The target is a DUF1797 family protein from Lactobacillaceae, possibly a single domain of it: MSKTESEILPIISRLEAMVKDESKRIQVRNFDLYGLNLARVTFDHETRIFTLKEFRGNQLFEFDNIDLAAIDIYETLRDLKLTF

The starting design is an 86-residue helical minibinder: SLRARFEEQVETYRGFLRVIADRYRRAGDLAGLRDFLDRSIPRARPRLREILEAFRAALGEIDEFDDEALEAAQERAREILEEALQ

A model of the two together, with the target as the first chain:
Amino acid sequence: MSKTESEILPIISRLEAMVKDESKRIQVRNFDLYGLNLARVTFDHETRIFTLKEFRGNQLFEFDNIDLAAIDIYETLRDLKLTF
Amino acid sequence: SLRARFEEQVETYRGFLRVIADRYRRAGDLAGLRDFLDRSIPRARPRLREILEAFRAALGEIDEFDDEALEAAQERAREILEEALQ
Repeated sequence: MSKTESEILPIISRLEAMVKDESKRIQVRNFDLYGLNLARVTFDHETRIFTLKEFRGNQLFEFDNIDLAAIDIYETLRDLKLTF
Repeated sequence: SLRARFEEQVETYRGFLRVIADRYRRAGDLAGLRDFLDRSIPRARPRLREILEAFRAALGEIDEFDDEALEAAQERAREILEEALQ
């Protein structure tokens, strides 16, 4: 498994858990780095849209595809790493 | 540097696309992969869009959807992207 593949698979797996968990209509997961809450992801079971809230830039992104959402989550976390 | 960070990001996106494409390949679903790319390109951020477009172009010419064809398409997409970035 390549380095890049090993970095994306945990993110995809976490998003898949949101999609599989039908106990609530809205699933929420937070992504942290260095003790900071950097992003919040929601999944709405009715619309099947992922919403990524990036706190540093106060930006909001919507995705109807889990793989694109995972890429953007990874990029959000990686940009902070590269800043420091 | 900014250039180094850009190049790492391109490699990251190529790796992500390989993970995604392998899932379609294992399912034998080239049409599904093409449809995913066609739907994703207009919604993608500019950098990801360039990478998706290169991969979509490389996929447009294959007829057989096996592991070797996918690997060749990924390498061709990388070449297209590197030429466009110069």

The site lies mainly on two target helices, spanning Thr4 to Glu16 and Ile66 to Thr83, beside a strand carrying Phe61 and Phe63. The starting design has no reliable placement on the target. All structures and outcomes here are computed predictions, not assay measurements. Each mutant is compared with the parent, the best design so far, and edits are always in the binder.

Does changing Phe36 to Tyr and Arg45 to Lys disrupt predicted association? Yes, it weakens. The edits add a hydroxyl in the second helix and change the cation in the following loop. Neither design docks reliably, so contacts offer no explanation.

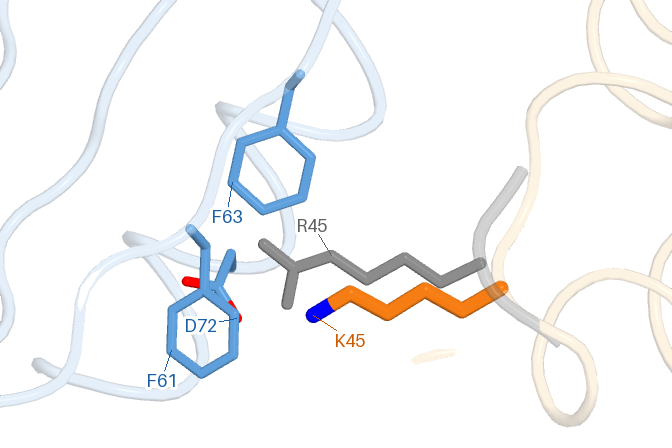
Arg45 to Lys, overlaid near target Phe61, Phe63 and Asp72, with the old side chain gray, the new orange and target residues blue. Throughout, dashed lines are the polar contacts of just the one model drawn; some don't hold up in repeat predictions, and the text doesn't count them.

Does the mutant with Phe16 to Gln and Phe36 to Tyr outperform the parent? No, it underperforms in predicted binding. The first and second helices each become more polar, and placement stays uncertain.

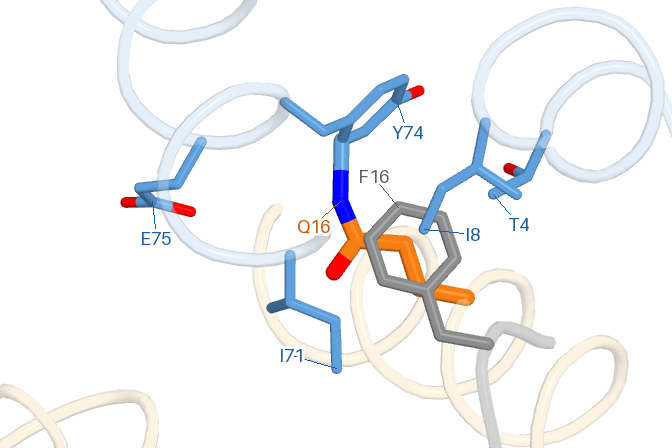
Phe16 to Gln near target Ile8, Ile71 and Tyr74.

Would Arg39 to Gln with Arg45 to Lys give the target a stronger partner? No, a weaker one is predicted. The second helix loses a positive charge, but there is still no dependable pose to interpret.

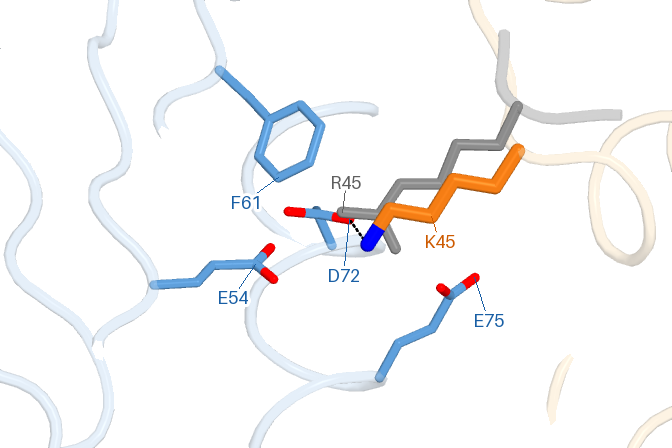
Arg45 to Lys near target Glu54, Asp72 and Glu75.

Is Arg45 to His with Leu48 to Phe a gain, a loss or neutral for binding? A predicted loss. Rings enter the loop and third helix without settling the binder into place.

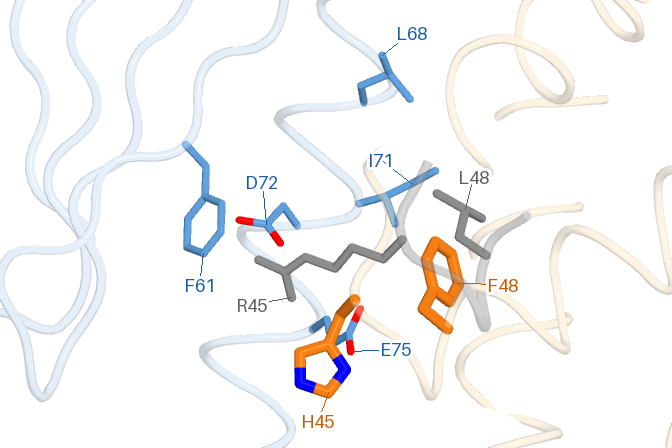
Arg45 to His and Leu48 to Phe near target Ile71, Asp72 and Glu75.

Do Thr12 to Leu and Arg23 to Tyr disrupt association? Yes, in the prediction. The first helix becomes more hydrophobic, yet no clear interface emerges, and the starting design remains the parent.

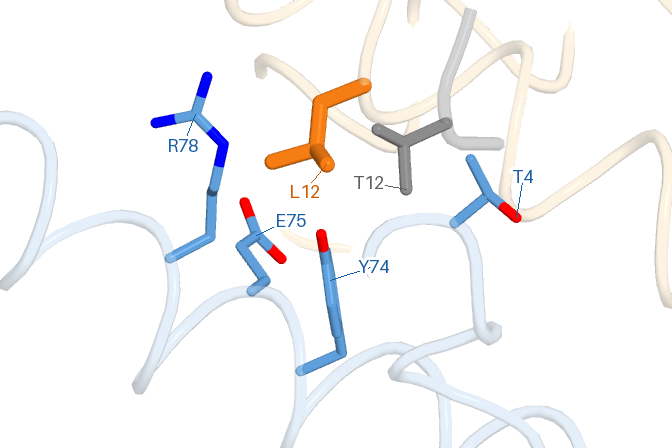
Thr12 to Leu near target Thr4, Tyr74 and Arg78.

Does Thr12 to Val with Tyr13 to Asn outperform the parent? Yes, predicted binding improves, and a defined pose appears. On the first helix, Val12 rests against target Tyr74 and Arg78, while Asn13 touches and hydrogen-bonds to that same tyrosine. The smaller residue at 13 may make room for the target's ring, though neither edit is tested alone. Both carry forward.

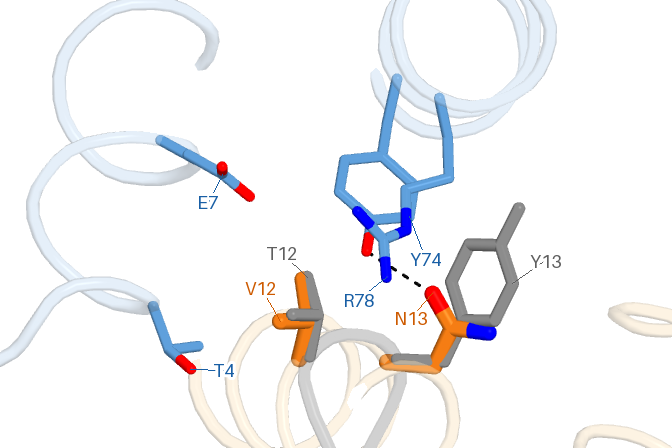
Thr12 to Val and Tyr13 to Asn, overlaid near target Tyr74 and Arg78.

Would Arg23 to Lys with Arg43 to Met make a stronger partner? No, a weaker one is predicted, with no secure pose. In the parent, Arg23 forms a salt bridge with target Asp67, and Arg43, in the second helix, lies against target Phe63. Lysine keeps the charge with less reach, while methionine lacks the flat, charged group that can lie against aromatic rings. Either could matter.

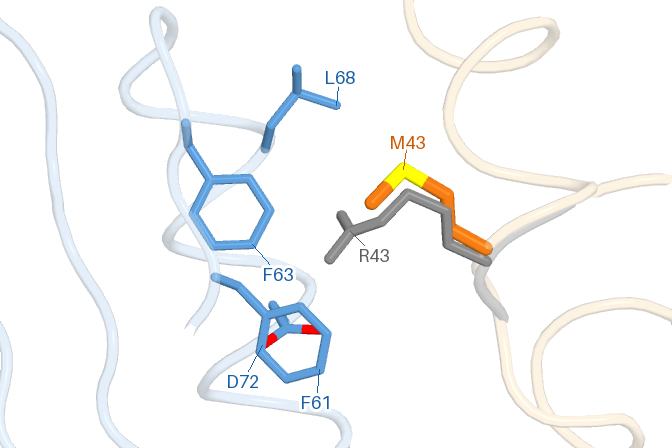
Arg43 to Met, overlaid near target Phe61, Phe63 and Asp72.

Is Asn13 to Tyr with Leu17 to Pro a gain, a loss or neutral? A large predicted loss, and the pose dissolves. The mutant gives up the asparagine that bonds to target Tyr74. Leu17 only grazes target Ile71, but proline there probably distorts the first helix.

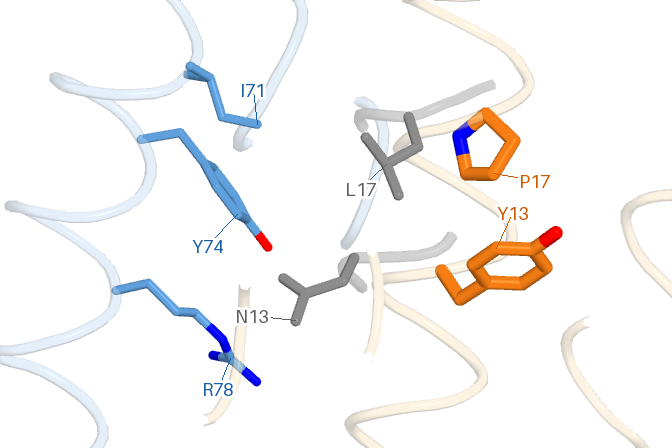
Asn13 to Tyr and Leu17 to Pro, overlaid near target Ile71 and Tyr74.

Do Val12 to Ser and Leu81 to Val disrupt association? No, predicted association is strongly promoted, and this becomes the parent. Where valine only packed, Ser12 makes hydrogen bonds to target Tyr74, one involving backbone. Elsewhere, binder Arg5 gains a hydrogen bond to the backbone of target Phe84, Arg23 settles against target Ile12, and Glu8 comes near the like-charged target Glu7. Position 81, in the fourth helix, has no lasting target contact either way, so a closer fit around serine is the likelier, though unproven, cause.

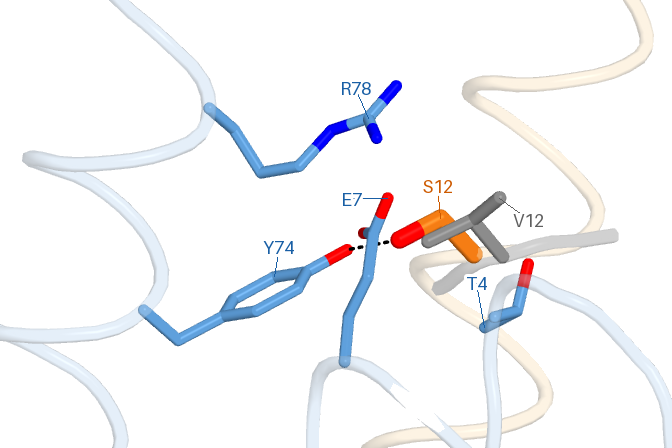
Val12 to Ser near target Tyr74 and Arg78.

Does Glu11 to Asp with Arg39 to Tyr outperform the parent? No, it falls far behind in predicted binding and has no firm placement. Glu11 merely brushes target Thr4, whereas Arg39 forms a salt bridge with target Asp64 and leans on target Leu68. Tyrosine cannot supply that charge, which may account for much of the drop.

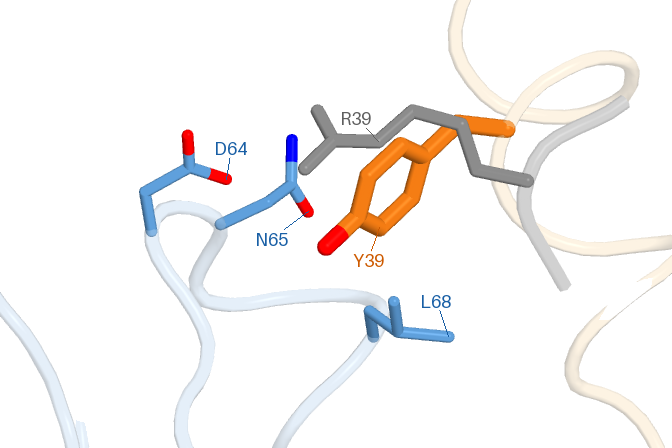
Arg39 to Tyr near target Asp64, Asn65 and Leu68.

Would Gly15 to Ala with Asp63 to Glu make a stronger partner? Yes, a stronger one is predicted, and both edits are kept. Gly15 scarcely reaches target Thr4 and Ile8, while alanine packs against Thr4 and generally stabilizes helices. Binder Glu8 also no longer sits close to target Glu7. The binder's loop position 63 makes no steady contact before or after, so alanine is the more plausible contributor.

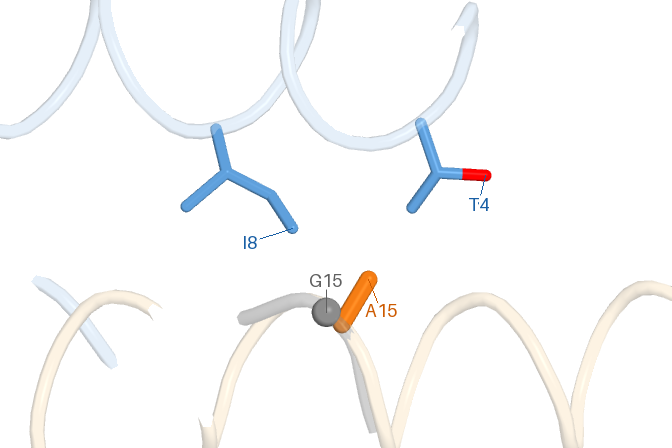
Gly15 to Ala near target Thr4 and Ile8.

Is Ser40 to Glu with Ala44 to Gln a gain, a loss or neutral? A large predicted loss, leaving no reliable pose. Ser40, in the second helix, lightly touches target Leu68 and Ile71, and Ala44, in the loop, just reaches target Glu75. Larger residues may crowd these spots, and glutamate brings negative charge to an already acidic helix.

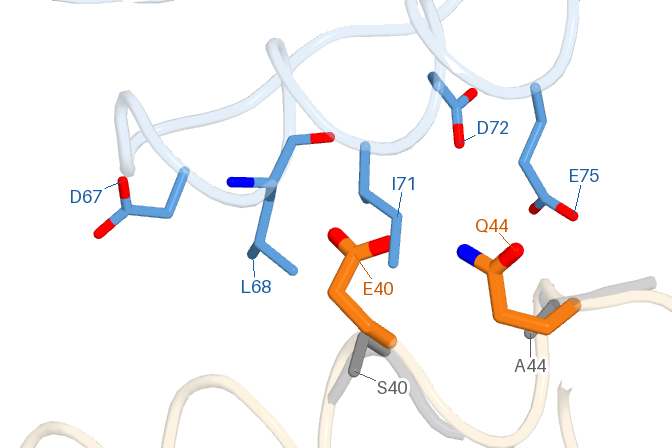
Ser40 to Glu and Ala44 to Gln, overlaid near target Leu68, Ile71 and Glu75.

Do Ile62 to Val and Asp66 to Thr disrupt association? No, predicted association is essentially unaffected. Both sit in a binder loop and make no lasting target contact in either design. The parent stays.

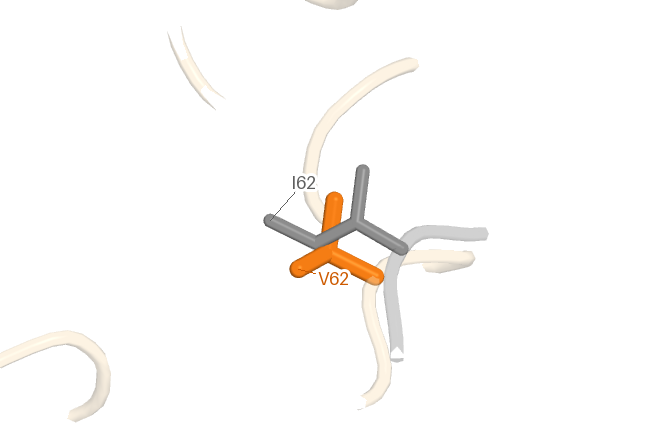
Ile62 to Val, with no target residue close enough to draw.

Does Arg23 to Asn with Ser40 to His outperform the parent? No, it is predicted to do far worse, without a settled pose. Arg23 now bridges target Glu16 and Asp67 while lying against target Ile12, a role that short, neutral asparagine cannot fill. Histidine may also be too bulky beside target Leu68 and Ile71.

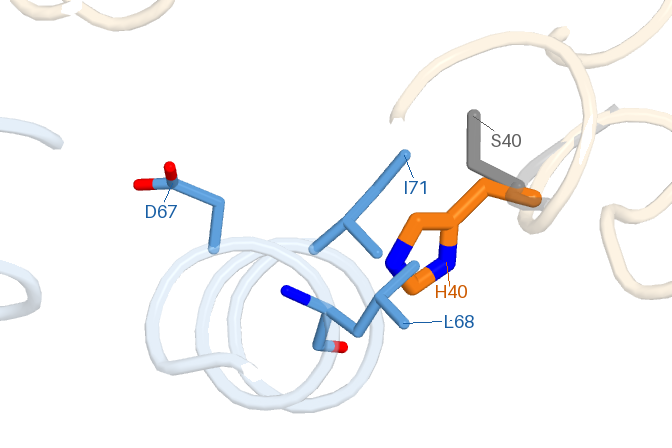
Ser40 to His, overlaid near target Asp67, Leu68 and Ile71.

Would Ala15 to Gly with Phe36 to Tyr make a stronger partner? No, a much weaker one is predicted, and placement becomes uncertain. Glycine removes the methyl that meets target Thr4, but earlier parents docked without it. That casts suspicion on Tyr36, whose hydroxyl may be hard to bury where phenylalanine nestles against target Asp67, Leu68 and Ile71.

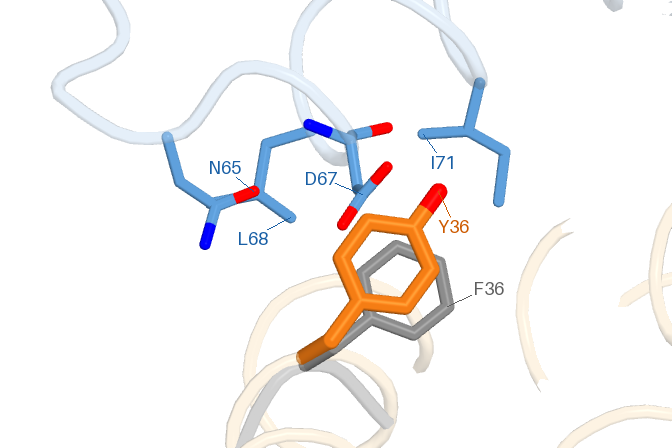
Phe36 to Tyr, overlaid near target Asp67, Leu68 and Ile71.

Is Arg5 to Ile with Ala15 to Val a gain, a loss or neutral? About neutral in predicted binding, so the parent stays. Arg5's hydrogen bonds to the backbone of target Leu82 and Phe84 give way to a faint touch on Leu82, and binder Gln9 stops packing against target Arg78. Val15, however, extends contact from target Thr4 to Glu5 and Ile8. The effects may cancel.

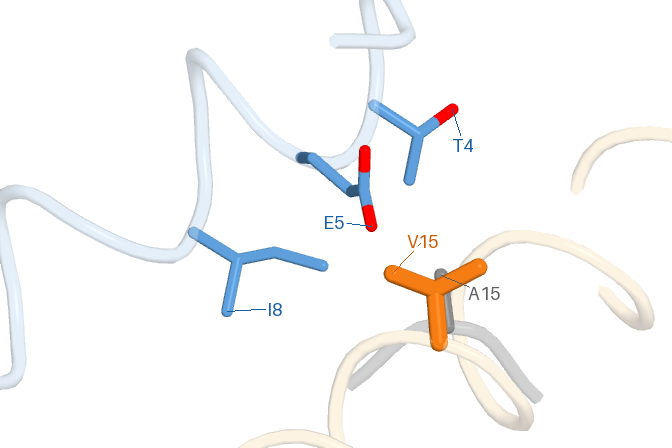
Ala15 to Val near target Thr4, Glu5 and Ile8.

Do Gln9 to Met and Ile20 to Leu disrupt association? Yes, severely in the prediction, although a pose survives. Met9 still lies against target Arg78 and adds target Leu82, but loses glutamine's hydrogen bond to the arginine. Leu20 meets target Ile12 and Asp67 just as isoleucine does. The missing bond is the visible suspect, though leucine's different shape could also matter.

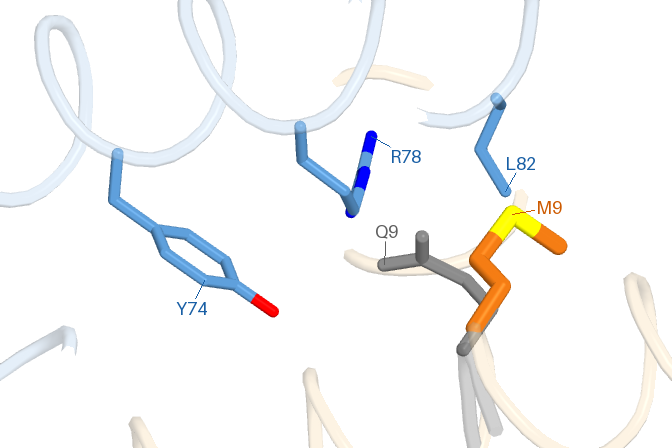
Gln9 to Met near target Tyr74, Arg78 and Leu82.

Does Ser40 to Met with Arg43 to Leu outperform the parent? No, it is far behind in predicted binding, with no dependable pose. Arg43 lies against target Phe61 and Phe63 and forms a salt bridge with target Asp72, which leucine cannot do. Methionine again enlarges position 40 beside target Leu68 and Ile71. Every enlargement there accompanies a large loss, though always with a second edit.

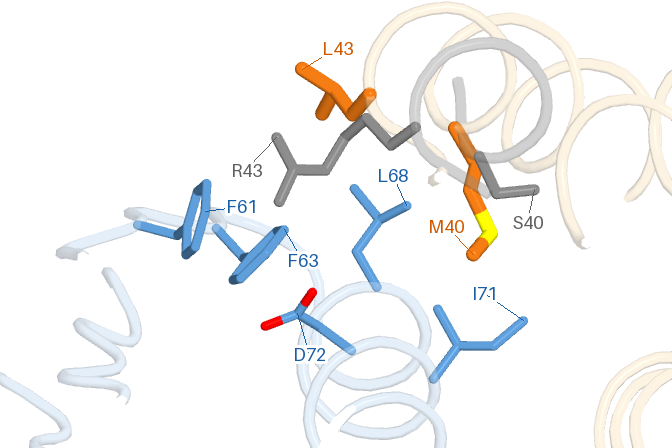
Arg43 to Leu and Ser40 to Met, overlaid near target Phe61, Phe63, Leu68 and Asp72.

The best design carries Ser12, Asn13, Ala15, Glu63 and Val81, has a well-defined modelled interface, and is predicted to bind far better than the start: SLRARFEEQVESNRAFLRVIADRYRRAGDLAGLRDFLDRSIPRARPRLREILEAFRAALGEIEEFDDEALEAAQERAREIVEEALQ

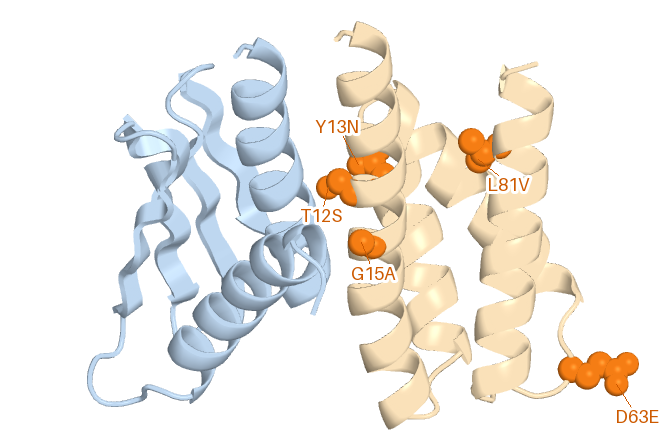
The final complex, with the target pale blue, the binder pale orange and side chains that differ from the start as orange spheres.

The predictions favor a binder that meets target Tyr74 with small hydrogen-bonding residues, Ser12 and Asn13, and target Arg78 with Gln9 and a salt bridge from Glu8. A small nonpolar side chain at binder position 15 suits target Thr4. Binder Phe16, Val19, Ile20, Phe36 and Leu48 cover the hydrophobic patch around target Ile8, Ile12, Leu68 and Ile71.

Around that patch, the predictions favor arginines facing the target's acids: Arg23 for Glu16 and Asp67, Arg39 for Asp64, Arg43 for Asp72, and Arg45 for Glu75 and Asp79. Because edits come in pairs, individual roles remain inferences. The changes to avoid appear to be replacing those arginines, enlarging binder Ser40, adding a hydroxyl to Phe36, losing the hydrogen bond from Gln9, and putting proline in the first helix.